# Shaping a helical minibinder against a Variovorax DUF2384 protein

A phenylalanine sits on a helix of our target, a DUF2384 domain-containing protein from Variovorax, among small alanines and with charged side chains around the edges. We began with a 76-residue minibinder that laid its first and third helices across this site.

Target sequence: MNKDAVVDPLDQRFNALLCGYRPTGGLARDSEIAARVAARNPGGFAWLARRIAHRELLFFTWREVLWFPVFQFERSDMSQRRGVACVVAELAGWTEDWERADWFLRPQRELGHRAPIALIDSQPQRIVEVARMERYLHNV

Starting binder: NTEEEVEQIMAIVRSLFKLFKEMNGGDGVADADKFEKKLEKAAENAKNPEEFETELEDILEEFIDFFDEDDDDEDQ

Predicted complex (target, then binder):
């Protein structure tokens, strides 16, 4: 049994996201992402910081660390995949960061009970349309 | 709501200041402290959450622009 006992609900959410993203490359902390971006692109920290500030990347904050699902980045240059950028743009105005990270893992009836992350590479436009519909229905 | 937006922006700001210090070591601490003091003054002086949110965004943009000055690929 846990001797220090009270499980922080955010620790449970973090562990769930960590497990959920593991099959697609996992989560990376901010300093790891910053180092990879800087190694590939001059001015990479400024680029990263701007996109974080404008909520254009997929990330969430846990214990003052920004955590990034790795699947969103192209390995070659660390650019964000366009399909992910589009979904984040649809969600960011009305969702919290943890909700956006969970959204990609959550099975959707409109996707045959598959999670958006399973289809984002093969059917990115379909995933963007699901996010767009959710935004629309939230605002009605 | 505005209060939730302020909390989200504050979390981002704190994380970016911490990241900046981690990436730049001791030199970065002094620069980050300058912006942290601006943040404290904004919190003290803001009259409502909407004004504070605006000031937070301005401080964050100034912080990011401070970095960009070392990357001299702008105007010719």
């Amino acid at each position: 049994m846990n001797k220090d006992a009270v499980v922080d609900p955010l620790d449970q959410r973090f562990n769930a996201l960590l497990c959920g993203y593991r099959p697609t490359g996992g989560l990376a902390r901010d300093s790891e992402i910053a180092a990879r971006v800087a190694a590939r692109n001059p001015g990479g920290f400024a680029w990263l910081a701007r996109r974080i500030a404008h909520r254009e990347l997929l990330f969430f904050t846990w214990r003052e660390v920004l955590w990034f699902p790795v699947f969103q980045f192209e390995r070659s240059d660390m650019s964000q995949r366009r399909g992910v950028a589009c979904v984040v743009a649809e969600l960011a105005g009305w969702t919290e960061d943890w909700e956006r990270a969970d959204w990609f893992l959550r099975p959707q009836r409109e996707l045959g009970h598959r999670a958006p992350i399973a289809l984002i590479d093969s059917q990115p436009q379909r995933i963007v349309e699901v996010a767009r519909m959710e935004r629309y229905l939230h605002n009605v | 709501n505005t209060e939730e937006e302020v909390e989200q922006i504050m979390a981002i700001v704190r994380s970016l200041f911490k990241l900046f210090k981690e990436m730049n070591g001791g030199d970065g601490v002094a620069d980050a402290d300058k912006f942290e003091k601006k943040l404290e003054k904004a919190a003290e002086n803001a009259k409502n959450p909407e004004e504070f949110e605006t000031e937070l965004e301005d401080i964050l943009e100034e912080f990011i622009d401070f970095f960009d000055e070392d990357d001299d690929d702008e105007d010719q």

All structures and outcomes here were model predictions, and experiments might tell a different story. In each round, a script made substitutions in the incumbent, the best binder so far, and the variant was compared with it.

## 1. M23R

We started in the binder's first helix with M23R, replacing a methionine that rested against the target's A34. The substitution was predicted to be harmless but brought no advantage, so the starting binder remained the incumbent. The arginine lay against target F45 instead. Both side chains are long and flexible, and one modest contact may simply have replaced another.

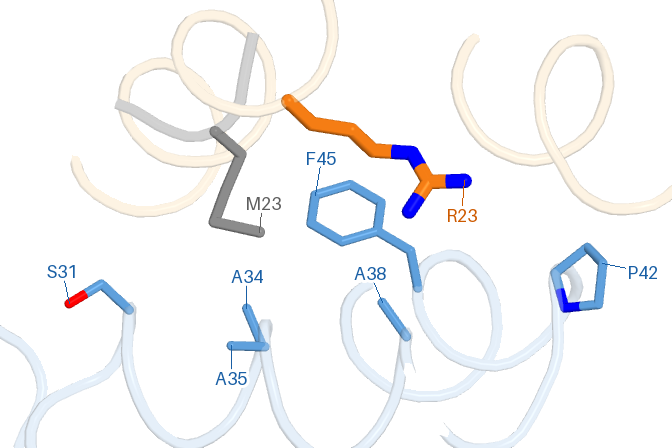
M23R near target A34, A38 and F45, with the old side chain in gray, the new one in orange and target residues in blue. Here and below, any dashes link polar atoms that lie close in one sampled model; some don't hold up in repeat predictions, and the text doesn't count them.

## 2. K18R

Next came K18R, at a lysine that sat close to another positive charge, the target's R29. This variant was predicted to bind better and became the incumbent. The arginine formed a salt bridge with target D30 and a hydrogen bond to the backbone of target E64. Its broad guanidinium group can donate hydrogen bonds in several directions, which probably let it engage both partners at once.

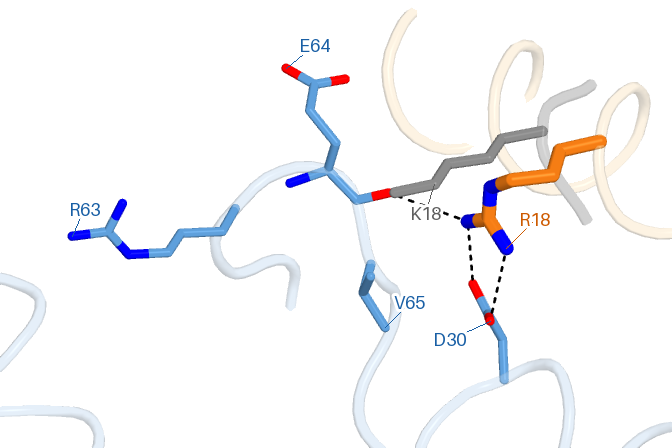
K18R with target D30, R63, E64 and V65.

## 3. Q8E and I12L

Binder Q8 only grazed the target's R55, E96 and D97, while I12 nestled against target I52, R55 and F59. Together, Q8E and I12L were predicted to impair binding, and we kept the incumbent. The leucine still reached target I52 and F59, trading R55 for L66, but the glutamate put a negative charge beside target E96. Repulsion was a plausible cause, though the altered packing could also have contributed.

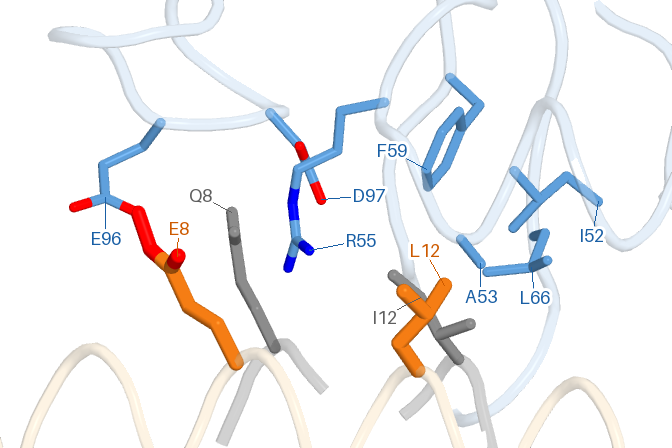
I12L and Q8E among target I52, R55, F59, L66, E96 and D97.

## 4. R18A and E22I

R18A replaced the arginine that held the target's D30 and E64 backbone, and E22I replaced a glutamate that brushed target S31. The pair underperformed in silico and was dropped. Neither new residue made a lasting contact, and binder L19 and F67 both came away from target F45. Given round 2, losing the arginine's polar bonds was the likeliest explanation.

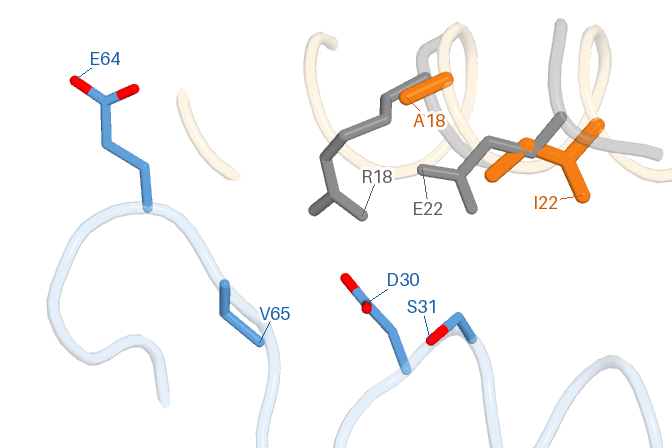
R18A and E22I beside target D30, S31, E64 and V65.

## 5. F67R and D71E

Over on the binder's third helix, F67 covered the target's F45 and A46, and D71 just reached target P42. The combination of F67R and D71E was predicted to be harmful, and the incumbent stood. The arginine kept F45 but not A46, while the glutamate remained marginal. A charged group may have been a poor cover for this nonpolar patch, although its effect was not tested alone.

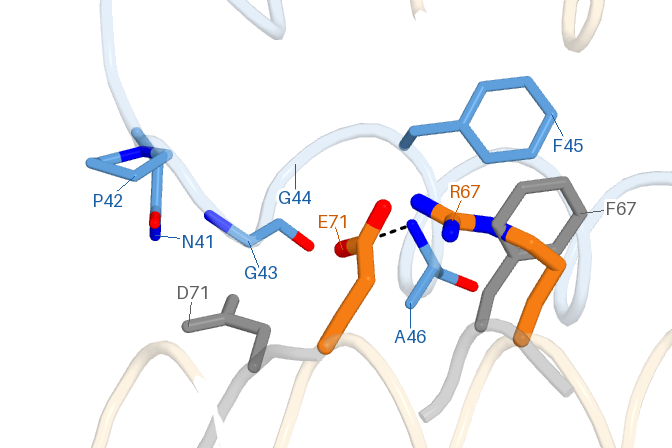
F67R and D71E near target P42, G43, F45 and A46.

## 6. E61V and D68Y

What about the acids on that helix? Binder E61 hydrogen-bonded to the target's H54, and D68 formed a salt bridge with target R50. With E61V and D68Y, the design was predicted to bind worse and was set aside. The valine found no stable partner, and the tyrosine settled on target F45 and A46. That added packing apparently did not make up for the missing polar bonds.

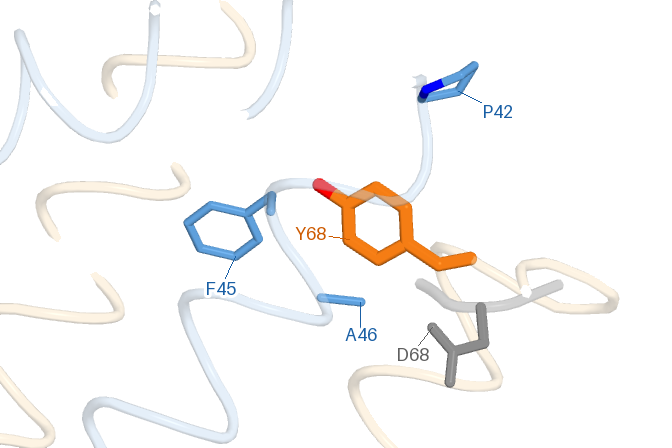
D68Y near target P42, F45 and A46, with the old binder superimposed on the new pose.

## 7. E4K and L19S

E4K reversed a binder charge lying near the target's E96, while L19S changed a leucine tucked against target D30, S31 and F45. This variant was predicted to bind far worse and was discarded. It could not be placed reliably on the target, leaving no new contacts to inspect. A positive charge ought to suit E96, so suspicion fell on the small, polar serine, though the pairing left that unproven.

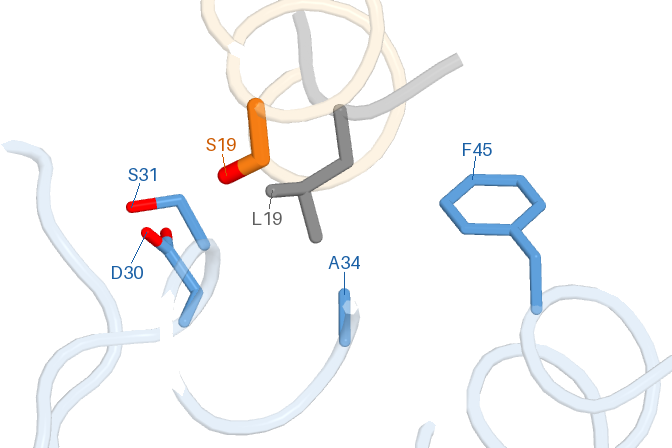
L19S with target D30, S31, A34 and F45.

## 8. L19Y

L19Y changed only that same leucine, the one against target D30, S31 and F45. It was predicted to impair binding severely, and the incumbent stayed. Again no trustworthy binding arrangement emerged, and this time a single substitution was responsible. Taken with the serine variant, this suggested a snug nonpolar seat that tyrosine would crowd and serine would leave unfilled.

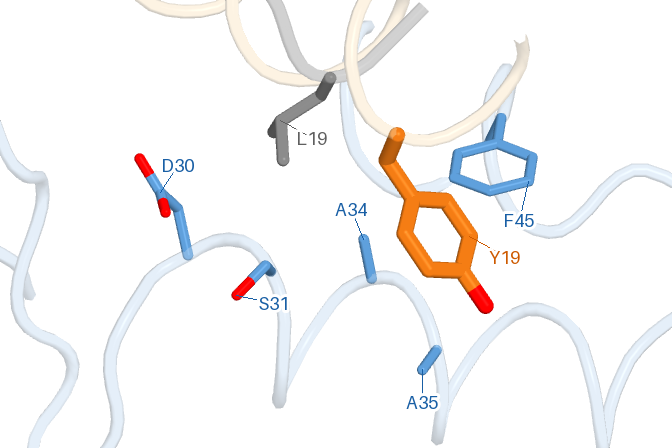
L19Y with target D30, S31, A34, A35 and F45.

## 9. I12G, L16S and D68L

Here the script combined I12G, L16S and D68L. Binder I12 had touched the target's I52, R55 and F59, L16 had lain on target A49 and I52, and D68 had paired with target R50. The variant underperformed badly in silico and went no further. Its position on the target was too uncertain to interpret. Stripped hydrophobic packing, a lost salt bridge and a helix-weakening glycine could each have played a part.

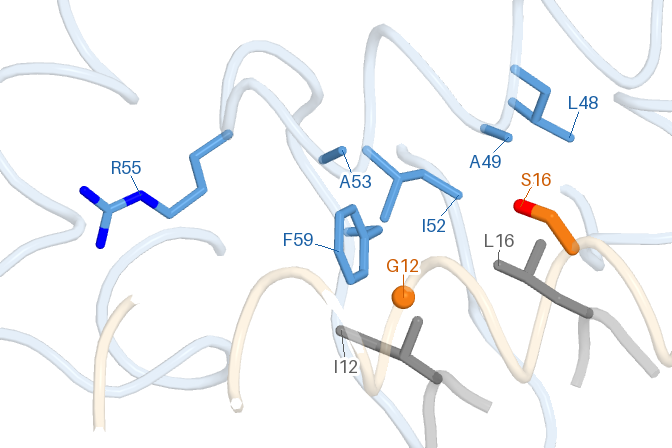
L16S and I12G facing target A49, I52, R55 and F59.

## 10. S15E and E22Q

Binder S15 sat against the target's L66, and E22 had only a glancing contact with target S31. S15E with E22Q was predicted to be harmful, so neither was kept. The glutamine remained peripheral, but the new glutamate pressed against target D30 as well as L66, and binder R18 lost its backbone hydrogen bond. Crowding one acid against another probably disturbed the arginine's arrangement.

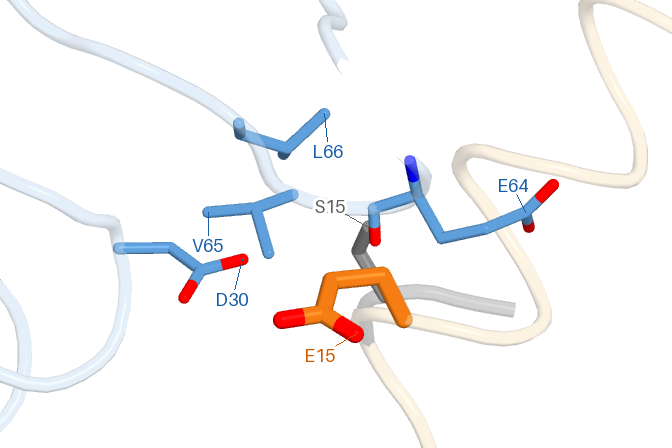
S15E with target D30, E64, V65 and L66.

## 11. E4R and F67Q

E4R revisited the binder glutamate near target E96, and F67Q the phenylalanine over target F45 and A46. Modelled binding was worse, leaving the incumbent in place. The arginine did form a salt bridge with E96, but the glutamine made no persistent contact, and binder L60 and E61 lost target A53 and H54 to neighboring binder residues. As in round 5, a polar side chain at binder position 67 seemed the likelier liability.

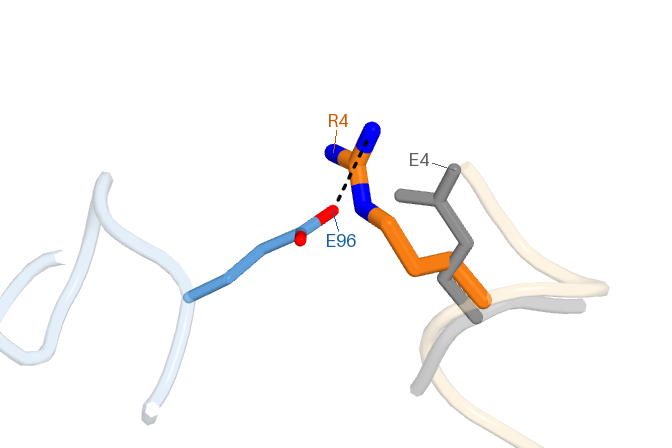
E4R beside target E96.

## 12. R18K, I64R and D71S

This round brought together R18K, I64R and D71S. Binder R18 had linked the target's D30 and E64 backbone, I64 had covered target A49, R50 and A53, and D71 had skimmed target P42. The set was predicted to be very harmful and was rejected.

The binder shifted on the target. The lysine kept the D30 salt bridge without the backbone bond, while the new arginine and serine held on to nothing. Putting a positive charge over two alanines and beside target R50 may well have dislodged the third helix, with the lysine perhaps adding to the cost.

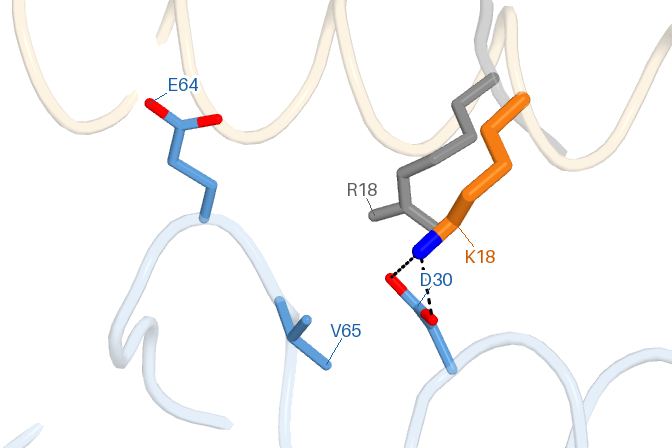
R18K with target D30, E64 and V65.

## 13. I64L and D68E

I64L altered the binder isoleucine on target A49, R50 and A53, and D68E lengthened the aspartate paired with R50. The two were predicted to improve binding, giving us a new incumbent. Both residues kept their partners, and binder E61 gained a salt bridge to R50. Leucine and glutamate favor helices more than the residues they replaced, and may also have fitted better, but their contributions could not be separated.

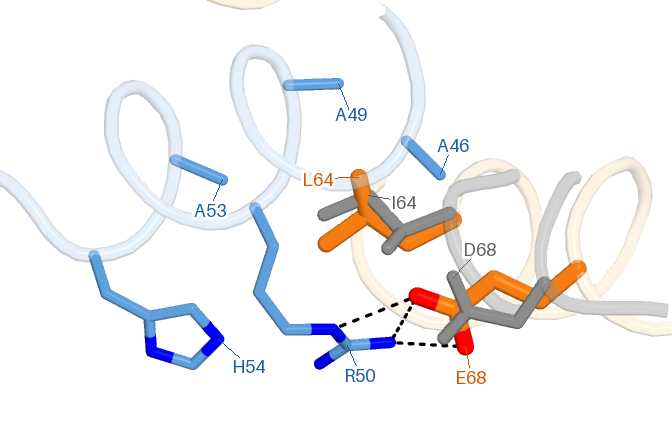
I64L and D68E against target A46, A49, R50, A53 and H54.

## 14. A11I, F67V and E74A

In that incumbent, binder A11 touched the target's T61, F67 spanned target F45, A46 and A49, and E74 had no regular partner. The variant carrying A11I, F67V and E74A outperformed it in silico and took its place. The isoleucine stayed on T61, the valine kept F45 and A46, and the alanine remained free of the target.

These contacts did not really explain the gain, though the larger isoleucine may have covered T61 more fully. Evidently binder position 67 could do without an aromatic ring, at least with a nonpolar replacement.

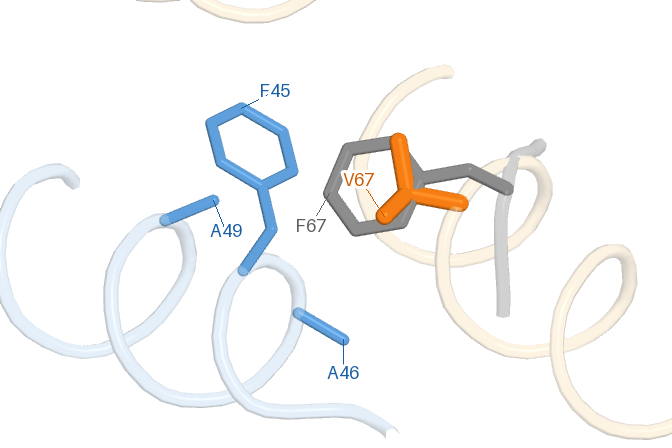
F67V over target F45, A46 and A49.

## 15. N1S, I9E and P49A

Then came N1S, I9E and P49A. Binder N1 and P49 had no consistent target contact, and I9 lightly touched the target's R55. Predicted binding was essentially unchanged, and the incumbent was retained. The serine and alanine stayed out of the interface. The glutamate formed a salt bridge with R55, but binder E5 lost its own, so the exchange probably cancelled out.

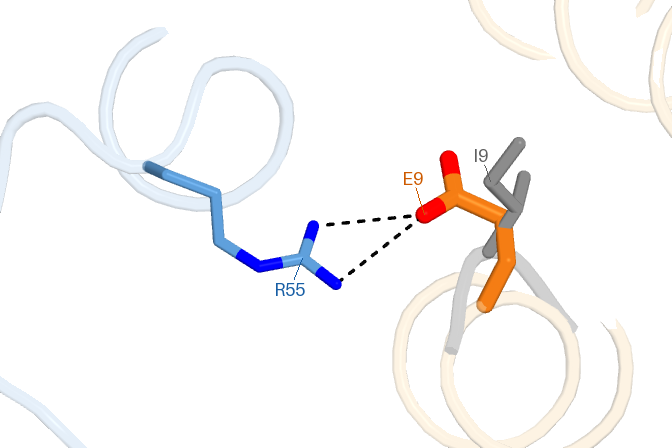
I9E beside target R55.

## 16. F20L, P49A and D75L

F20L changed a binder phenylalanine leaning on the target's F45, while P49A and D75L changed residues without sustained target contacts. The trio was predicted to be harmless, with no gain to displace the incumbent. The leucine at binder position 20 still met F45, and the other two remained uninvolved. Nonpolar contact appeared sufficient here, without a second ring.

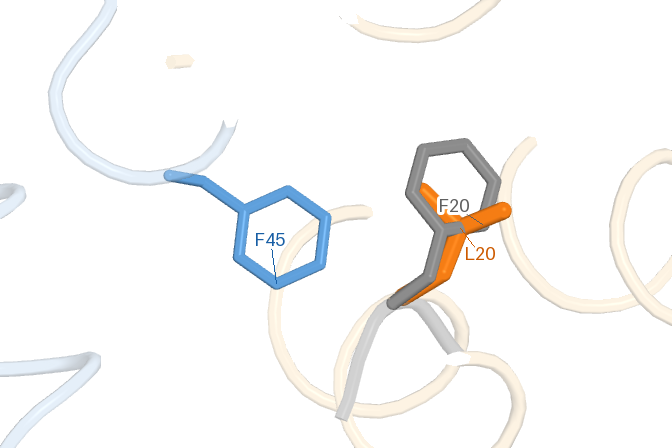
F20L against target F45.

## What this target wants

The best design came from round 14 and carried A11I, K18R, I64L, F67V, D68E and E74A. It was predicted to bind far better than the starting binder, with a confidently modelled interface.

Final binder: NTEEEVEQIMIIVRSLFRLFKEMNGGDGVADADKFEKKLEKAAENAKNPEEFETELEDILEEFLDFVEEDDDDADQ

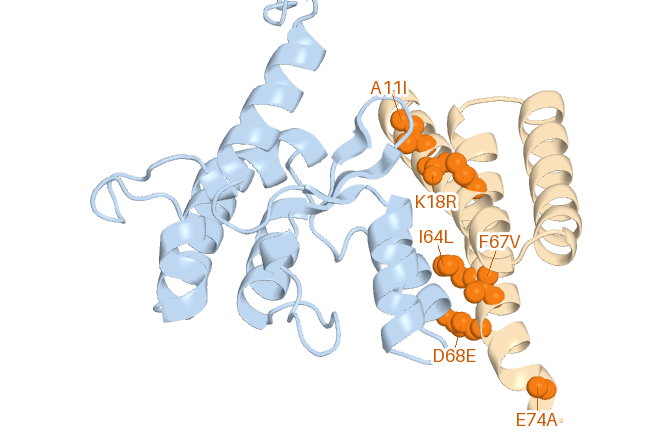
The whole final complex, with the target in pale blue, the binder in pale orange and side chains that differ from the start as orange spheres.

The predictions favored a nonpolar center. Binder L19, against target D30, S31 and F45, had the clearest requirement, with leucine preferred to tyrosine and probably to serine. Binder positions 20 and 67 covered F45 with either aromatic or aliphatic side chains. Hydrophobic residues also suited binder position 11 on target T61, 12 on F59, 16 on A49 and I52, and 64 on A49 and A53, although that evidence came from combined substitutions.

Around this center, the models favored arginine at binder position 18, joining target D30 to the E64 backbone, and acids at binder positions 61, 65 and 68 around target R50, with E61 also reaching target H54. The changes they disfavored, mostly in combination, were acids at binder positions 8 and 15, close to target E96 and D30, and polar or charged replacements at binder positions 16, 19, 64 and 67.